# Minibinder designs against an NAD(P)-dependent dehydrogenase

The target is an NAD(P)-dependent dehydrogenase of the short-subunit alcohol dehydrogenase family, from Alphaproteobacteria.

Target sequence: MHDPLSVPPGRVVIVTGGTRGLGRVIAETFLRARCTVAICGRHAPEALPSANGQVASFHPCDIRQADQARAFVDAVAERHGRLDIVINNAGGSPQADAATASPRFSEAIVALNLLAPLHVAQAANRIMAEQAEGGTIINITSIAAKRASPGTAVYAAAKAGLLSLTRSLAQEWGPKVRVNAITVGLVETEQSELTYGSAATRDAIAASLPLGRMGNGGDVAAAALYLASAGAAYVSGADLAVDGGGERPLFLEIVKQHRRDCAN

Starting binder sequence: MKKLLMKKDNVEIIYDEDEKIYILIYDGDEIEFQYLKTAVQLTITYAQEGGDPKVEAAAKELLKKVDAYIEKYETDKVDPSKLN

In silico complex, binder last:
């Protein structure tokens, strides 16, 4: 009997944005679980994700293009005879002043962070809905979806929209397909200096979090494994926060600081 | 007149002197920007998502010049003629 708290070996997994960063760690984690993993991008990385003697397959694809996303998903399913798990991880946005961002910039952010996951999810559902065991779709979102995010307003809107899509599609595509989100907090990647600044700044950020550290790809990958497992069979339309307890309310930190200042 | 600020593979960042805007051309997809830094950062985002290390490296090199300019002149409005 298979352990219901693990993903069965041989499951076929797509990870978008899987060539580096968080997506690469997720891809490697599913490979360690003996899954077949497909990733996409414009160019293959120098080293494909690998674990336990298995290597992720690479498929050229711009997921912002609906026809390419569909062709990618169809090719994976055709090659392996099934598709079980989709991790919609690709995404991102630079800082941009909302007052001066061009309409085309805003469209590009929505296309990458909201529409691309939908393109992939639609293609995946067509396959999963016809499978006896169905399938599961996991959307990687951000704490930016759940609170004000000045400097990344359109990105935050797109990720909030993705949370809304998660809830709606879980209802439309059940019972065969489960759709869930992971809301990711502050996570260290090889891009951390661009996102968060110096090592000293990152240490200060880590100290501010309730769990005393920034997250890492392993934290998110573990949540993805759970949501993909039979142990999550009754979990659909959910948003699982992986954020170390989240950001502290600023006014409480200010009150605490002023009380300390006054006591001195 | 258009001034080329970066080109690597199918990716270009140019300055349109007439419109006074920056244009990212990424595999034929054109996006306009008021600020060079935003264009360069989106290029890095795309290159990382697409697994395009040569474009990523070129864009990061340009970002260093842009950040140095912003620090020196205390403005986000980069004059391309003054980039080093």
């Amino acid at each position: 009997m298979h352990d219901p708290l693990s993903v069965p070996p041989g499951r076929v997994v797509i990870v978008t944005g899987g060539t580096r960063g968080l997506g690469r760690v997720i891809a490697e984690t599913f490979l360690r679980a003996r899954c077949t993993v497909a990733i996409c991008g414009r160019h293959a990385p120098e080293a494909l994700p690998s674990a336990n003697g298995q290597v992720a397959s690479f498929h050229p694809c711009d997921i912002r293009q609906a026809d390419q996303a569909r062709a990618f998903v169809d090719a994976v399913a055709e090659r392996h005879g099934r598709l079980d798990i989709v991790i919609n991880n690709a995404g991102g946005s630079p800082q941009a002043d909302a007052a001066t961002a061009s309409p085309r910039f805003s469209e590009a952010i929505v296309a990458l962070n909201l529409l691309a996951p939908l393109h992939v999810a639609q293609a995946a559902n067509r396959i999963m809905a016809e499978q006896a065991e169905g399938g599961t779709i996991i959307n990687i979102t951000s704490i930016a979806a759940k609170r004000a995010s000045p400097g990344t307003a359109v990105y935050a809107a797109a990720k909030a929209g993705l949370l809304s899509l998660t809830r709606s599609l879980a209802q439309e595509w059940g019972p065969k397909v489960r759709v869930n989100a992971i809301t990711v907090g502050l996570v260290e990647t090889e891009q951390s200096e661009l996102t968060y600044g110096s090592a000293a700044t990152r240490d200060a950020i880590a100290a501010s979090l309730p769990l005393g550290r920034m997250g890492n790809g392993g934290d998110v990958a573990a949540a993805a494994l759970y949501l993909a497992s039979a142990g999550a069979a009754y979990v659909s339309g959910a948003d699982l926060a992986v954020d170390g307890g989240g950001e502290r309310p600023l006014f409480l930190e200010i009150v605490k600081q002023h009380r300390r200042d006054c006591a001195n | 007149m258009k001034k080329l600020l970066m080109k690597k593979d199918n990716v270009e960042i140019i300055y349109d002197e007439d419109e006074k805007i920056y244009i990212l051309i990424y595999d034929g997809d054109e996006i306009e920007f008021q600020y060079l830094k935003t264009a360069v950062q989106l290029t890095i985002t795309y290159a990382q998502e697409g697994g395009d290390p040569k474009v990523e490296a070129a864009a990061k090199e340009l970002l260093k010049k842009v950040d140095a300019y912003i620090e020196k002149y205390e403005t986000d409005k980069v004059d391309p003629s003054k980039l080093n």

All structures here are computed, so every effect on binding is a prediction and not a measurement.

Design 1. T45V alters the binder's first helix, where threonine rests against G92 in a target loop. Computed binding goes up relative to the starting binder, and this design becomes the running best. V45 still touches target G92 and also reaches S93. Valine has nearly the shape of threonine, with a methyl in place of the hydroxyl, so it probably lies against this loop without the cost of burying a polar group.

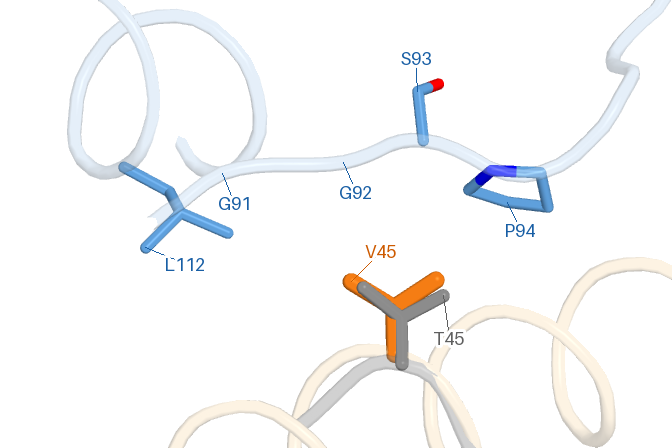
T45V beside target G91, G92, S93, P94 and L112, with the old side chain in gray, the new one in orange and target residues in blue. Here and below, any dashes link polar atoms that lie close in one sampled model; the discussion ignores those that don't recur across predictions.

Design 2. T38Y replaces a threonine earlier in the same helix that leans on target F105. The substitution is expected to reduce affinity greatly and is dropped. Y38 lies against target Q95 and A96 instead of F105, and binder D52 picks up a hydrogen bond to target H43. The ring may be too large for the space beside F105, giving up a close nonpolar fit for a poorer one along the loop.

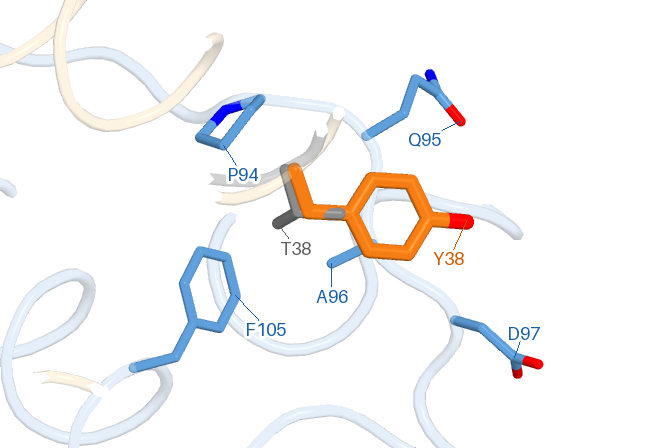
T38Y with target P94, Q95, A96, D97 and F105.

Design 3. In E32S+Y46E, the first residue sits on the binder's fourth strand and hydrogen-bonds through its backbone to target S102. The second, in the first helix, both lies against target R64 and hydrogen-bonds to it. Computed binding goes down sharply, and the running best is unchanged. The model cannot place this binder reliably, so there are no new contacts to read. Serine can still make a backbone bond, which makes the missing tyrosine the likelier cause, though the pair does not prove it.

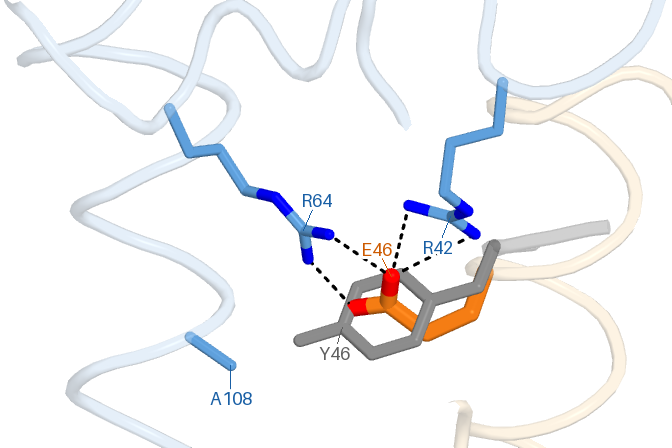
Y46E with target R42, R64 and A108.

Design 4. F33M+K60E changes a fourth-strand phenylalanine that touches target F105 and a second-helix lysine that hydrogen-bonds to target Q191 while sitting near the like-charged R20. Computed binding goes down, so neither substitution is kept. M33 has no consistent partner, E60 touches target L194 without the bond to Q191, and binder Y46 stops resting on target R64. Removing the repulsion near R20, and a new bond from binder D52 to target H43, apparently cannot make up for these losses.

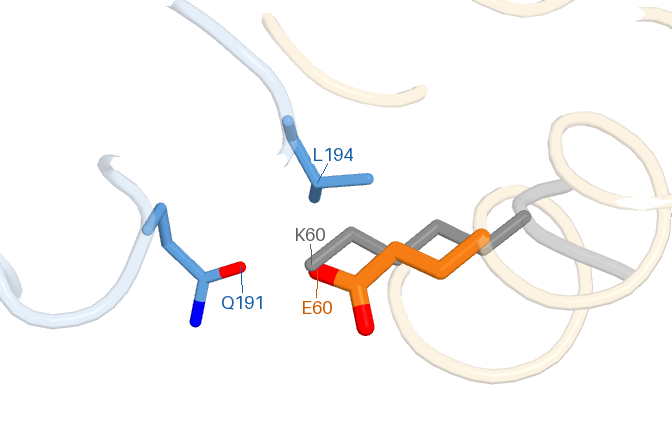
K60E with target Q191 and L194.

Design 5. N10D puts an acid at a binder loop position where asparagine only grazes target R42. Computed binding stays about level, and the substitution is not carried forward. D10 forms a salt bridge with R42, but binder D27 now sits near the like-charged target D62. The two effects may cancel, or an extra salt bridge at the edge of the site may simply be worth little.

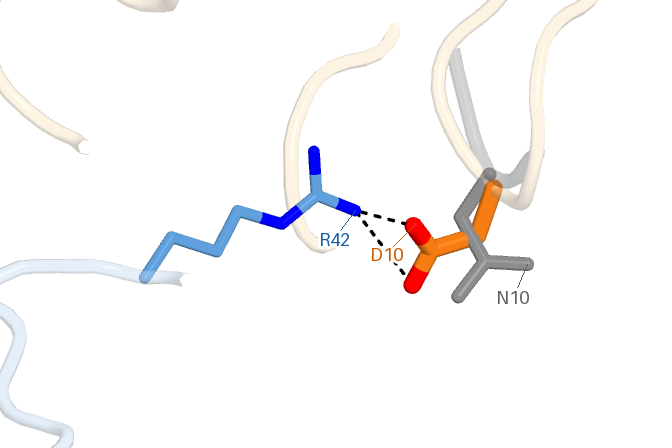
N10D with target R42.

Design 6. Y26E+Q41G acts on the binder's third strand, where Y26 has no stable target contact in the running best, and on its first helix, where Q41 lies against target P94. The pair is expected to enhance affinity greatly and gives a new running best. E26 forms a salt bridge with target R42, which binder D27 gives up, while G41 only brushes P94. Binder T38 gains target A96, and binder Y46 adds a backbone hydrogen bond with target R42. An acid plausibly suits this arginine-bearing patch, and losing the glutamine side chain may let the helix settle closer, but the two contributions cannot be separated.

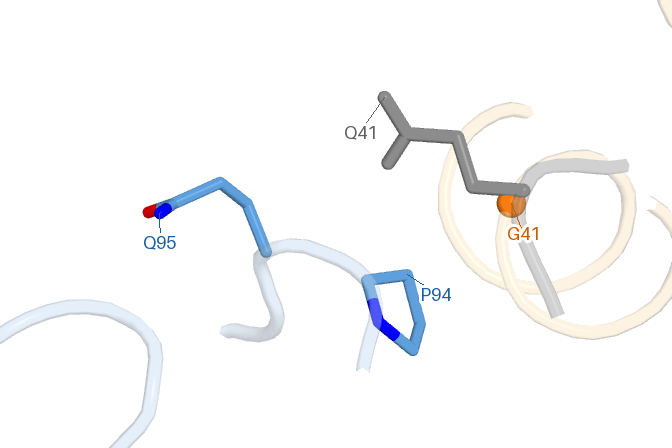
Q41G with target P94 and Q95.

Design 7. L42W+K60F replaces the first-helix leucine lying between target P94 and F105, along with the lysine that now just skims target L194. Computed binding goes down, and design 6 remains the running best. W42 keeps the leucine's partners and extends to target A108, I109 and L112, while F60 hardly meets target Q191. Binder I44 gains target L194 and binder Y46 gains contact with the target's R42. However, Y46 loses its hydrogen bond to target R64, and binder E26 loses its salt bridge. The bulky indole may fill the nonpolar patch at the price of displacing polar pairs, although K60F could share the blame.

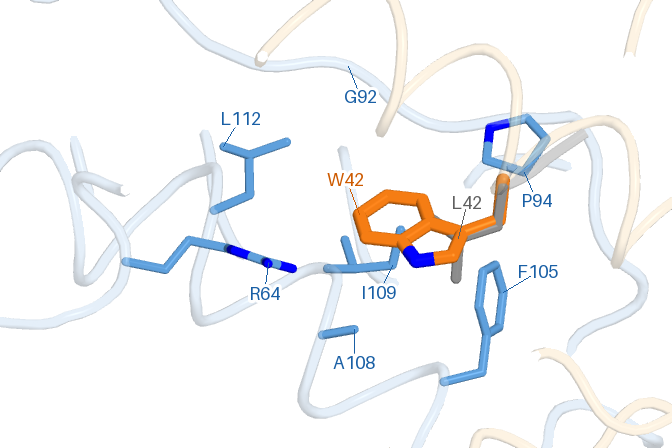
L42W with target R64, G92, P94, F105, A108, I109 and L112.

Design 8. E49V+G51N falls at the end of the binder's first helix and in the loop after it. E49 touches target A90 and G91 and hydrogen-bonds to the G91 backbone, while G51 makes only faint contact with target R42 and H43. Computed binding goes up, making this the running best. V49 rests on target L112. N51 lies against target T19 and P45 and hydrogen-bonds to R20 and to the backbone of H43 and A44. Elsewhere, binder E26 now pairs with target R64, binder D27 regains target R42, and binder I44 reaches target L194, though Y46 loses its backbone bond. Valine probably suits the nonpolar L112 and the amide suits the exposed loop backbone, but neither can be credited alone.

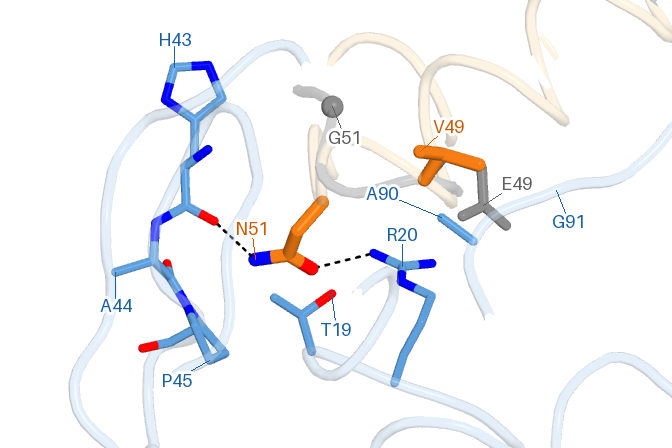
E49V+G51N with target T19, R20, H43, A44, P45, A90 and G91.

Design 9. D27L+E56Q neutralizes two binder acids, D27 in a loop and E56 in the second helix, which form salt bridges with target R42 and R20 respectively. This is expected to reduce affinity severely, and both substitutions are discarded. No dependable binding position emerges. Neither leucine nor glutamine can balance an arginine's charge, so the loss of one or both pairings is a reasonable explanation.

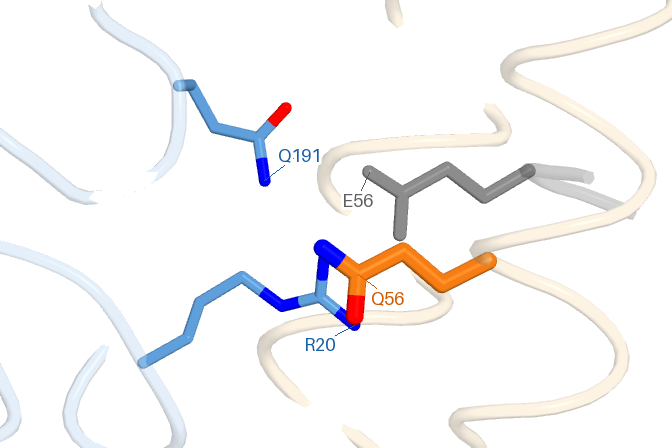
E56Q, laid onto the earlier design's pose, with target R20 and Q191.

Design 10. L42A+E56D shortens both the binder leucine on target P94 and F105 and the glutamate paired with target R20. Computed binding goes down steeply, leaving the running best in place. D56 keeps the salt bridge, but A42 scarcely reaches either of the leucine's partners. Binder T38, I44 and Y46 stop resting on target F105, L194 and R64 respectively, and binder K60 moves near the like-charged target R20. The alanine probably leaves a hollow that loosens the whole helix.

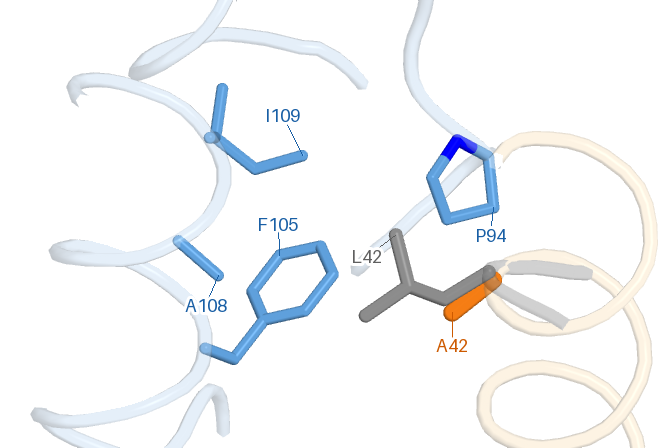
L42A with target P94, F105, A108 and I109.

Design 11. Y46F+E56F removes the hydroxyl from the binder tyrosine, which hydrogen-bonds to target R64 and lies against R64 and L112, and puts a ring in place of the acid paired with target R20. A large drop in affinity is predicted, and the pair is set aside. The model finds no trustworthy arrangement for the complex. Each substitution takes a polar partner away from a target arginine, which may be more than the interface can absorb.

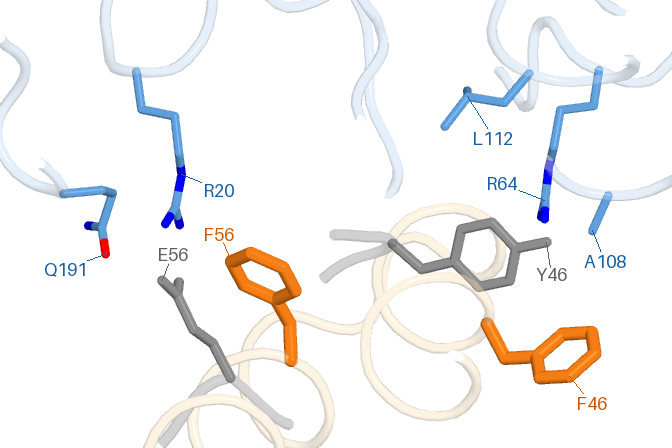
Y46F+E56F, laid onto the earlier design's pose, with target R20, R64, A108, L112 and Q191.

Design 12. E26D+I31N shortens the binder acid paired with target R64 and makes polar a fourth-strand isoleucine that lies on target R104 and F105. Computed binding goes down heavily, and design 8 stays the running best. Again the binder's placement is too uncertain to show contacts. Aspartate may fall short of R64, and asparagine is a poor match for the F105 ring, so either could be responsible.

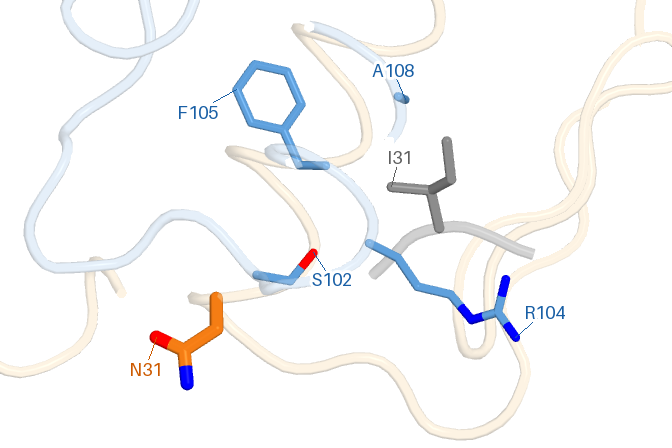
I31N, laid onto the earlier design's pose, with target S102, R104, F105 and A108.

Design 13. Y46F+E56K again removes the binder hydroxyl bonded to target R64, this time reversing the charge of the acid paired with target R20. The combination is expected to reduce affinity and is not kept. F46 holds target L112 but loses R64, and K56 places a positive charge beside R20. Binder N51 loses its bond to R20 and binder Q48 no longer rests on target Q191, while binder D52 gains a bond to target H43. Lost arginine partners probably account for the decline. It is milder than in design 11, so charge alone does not explain position 56.

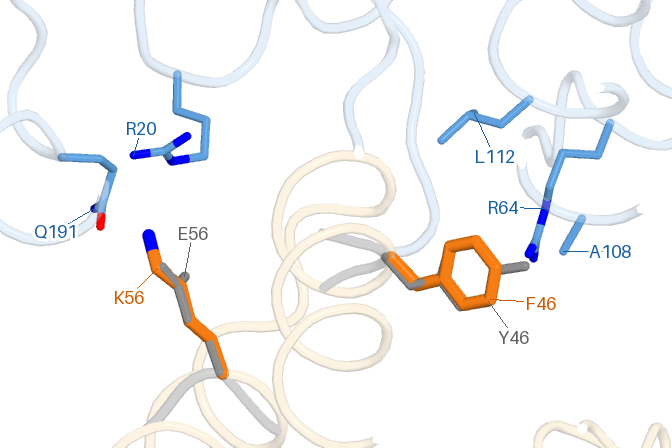
Y46F+E56K with target R20, R64, A108, L112 and Q191.

Design 14. E32H+Y46E revisits the binder strand residue whose backbone bonds to target S102 and the tyrosine on target R64 and L112. Computed binding goes down by a wide margin, and the running best holds. H32 preserves the backbone bond. E46 forms a salt bridge with R64 but leaves L112, and binder E26 loses its own bridge to R64. Binder I44 and Q48 also come away from target L194 and Q191. The new acid seems merely to displace E26 while sacrificing the ring, which agrees with design 3, although both designs also alter position 32.

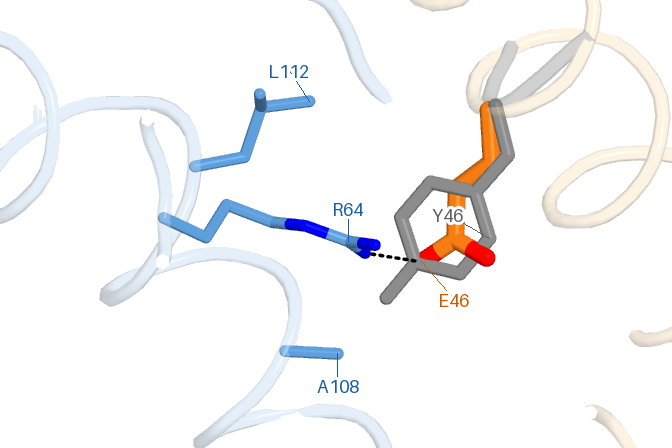
Y46E with target R64, A108 and L112.

Design 15. Y35F+E56D takes the hydroxyl off a binder loop tyrosine that rests on target T100 and shortens the acid paired with target R20. Computed binding is essentially unchanged, so neither substitution is adopted. F35 still touches T100 and D56 still bridges to R20, suggesting that the ring and the charge are what count. This tolerance of E56D also points to L42A as the main cause of the loss in design 10.

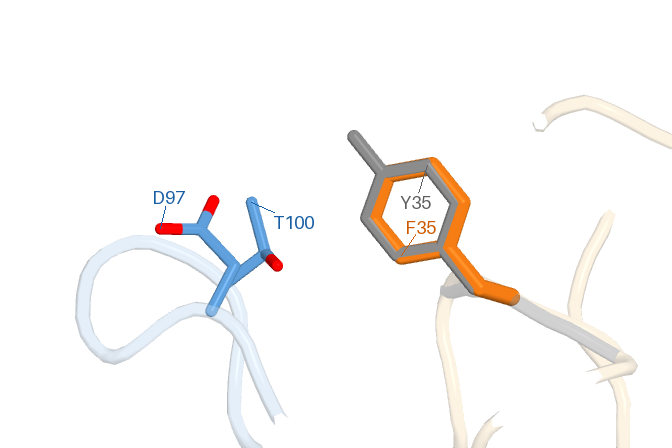
Y35F with target D97 and T100.

The best design overall is design 8, which carries Y26E+Q41G+T45V+E49V+G51N. Its interface is modeled with confidence, and its predicted binding is far stronger than that of the starting binder.

Final binder sequence: MKKLLMKKDNVEIIYDEDEKIYILIEDGDEIEFQYLKTAVGLTIVYAQVGNDPKVEAAAKELLKKVDAYIEKYETDKVDPSKLN

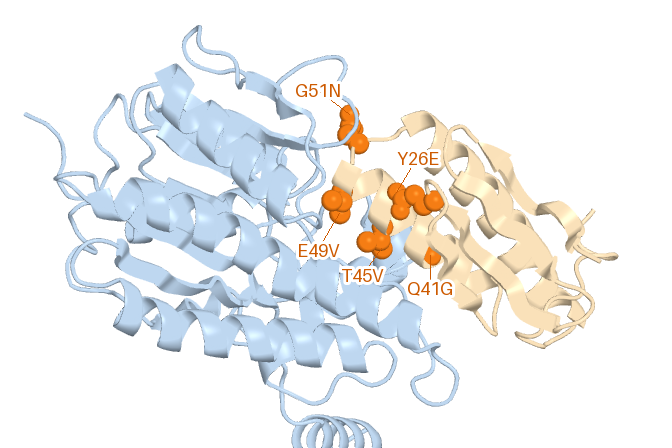
The whole final complex, with the target in pale blue, the binder in pale orange and the side chains that differ from the start as orange spheres.

The predictions favor a binder that combines a close nonpolar fit with partners for the target's arginines. Binder I31, F33, T38 and L42 cover target F105, with a compact residue preferred at 38 and a medium hydrophobic one at 42. Valines at binder 45 and 49 suit the target's G92–S93 loop and L112, and glycine is accommodated at binder 41. Tyrosine at binder 46 offers both a ring for target L112 and a hydrogen bond for R64.

Around that core, the predictions favor acids at binder 26, 27 and 56, facing target R64, R42 and R20, with either glutamate or aspartate at 56. Asparagine at binder 51 supplies hydrogen bonds to target R20 and the H43–A44 backbone. Most of these preferences come from paired substitutions and remain inferences. The models argue against oversized rings at binder 38 and 42, a hollow at 42, replacing Y46, removing the arginines' acidic partners, and adding a salt bridge that only displaces another.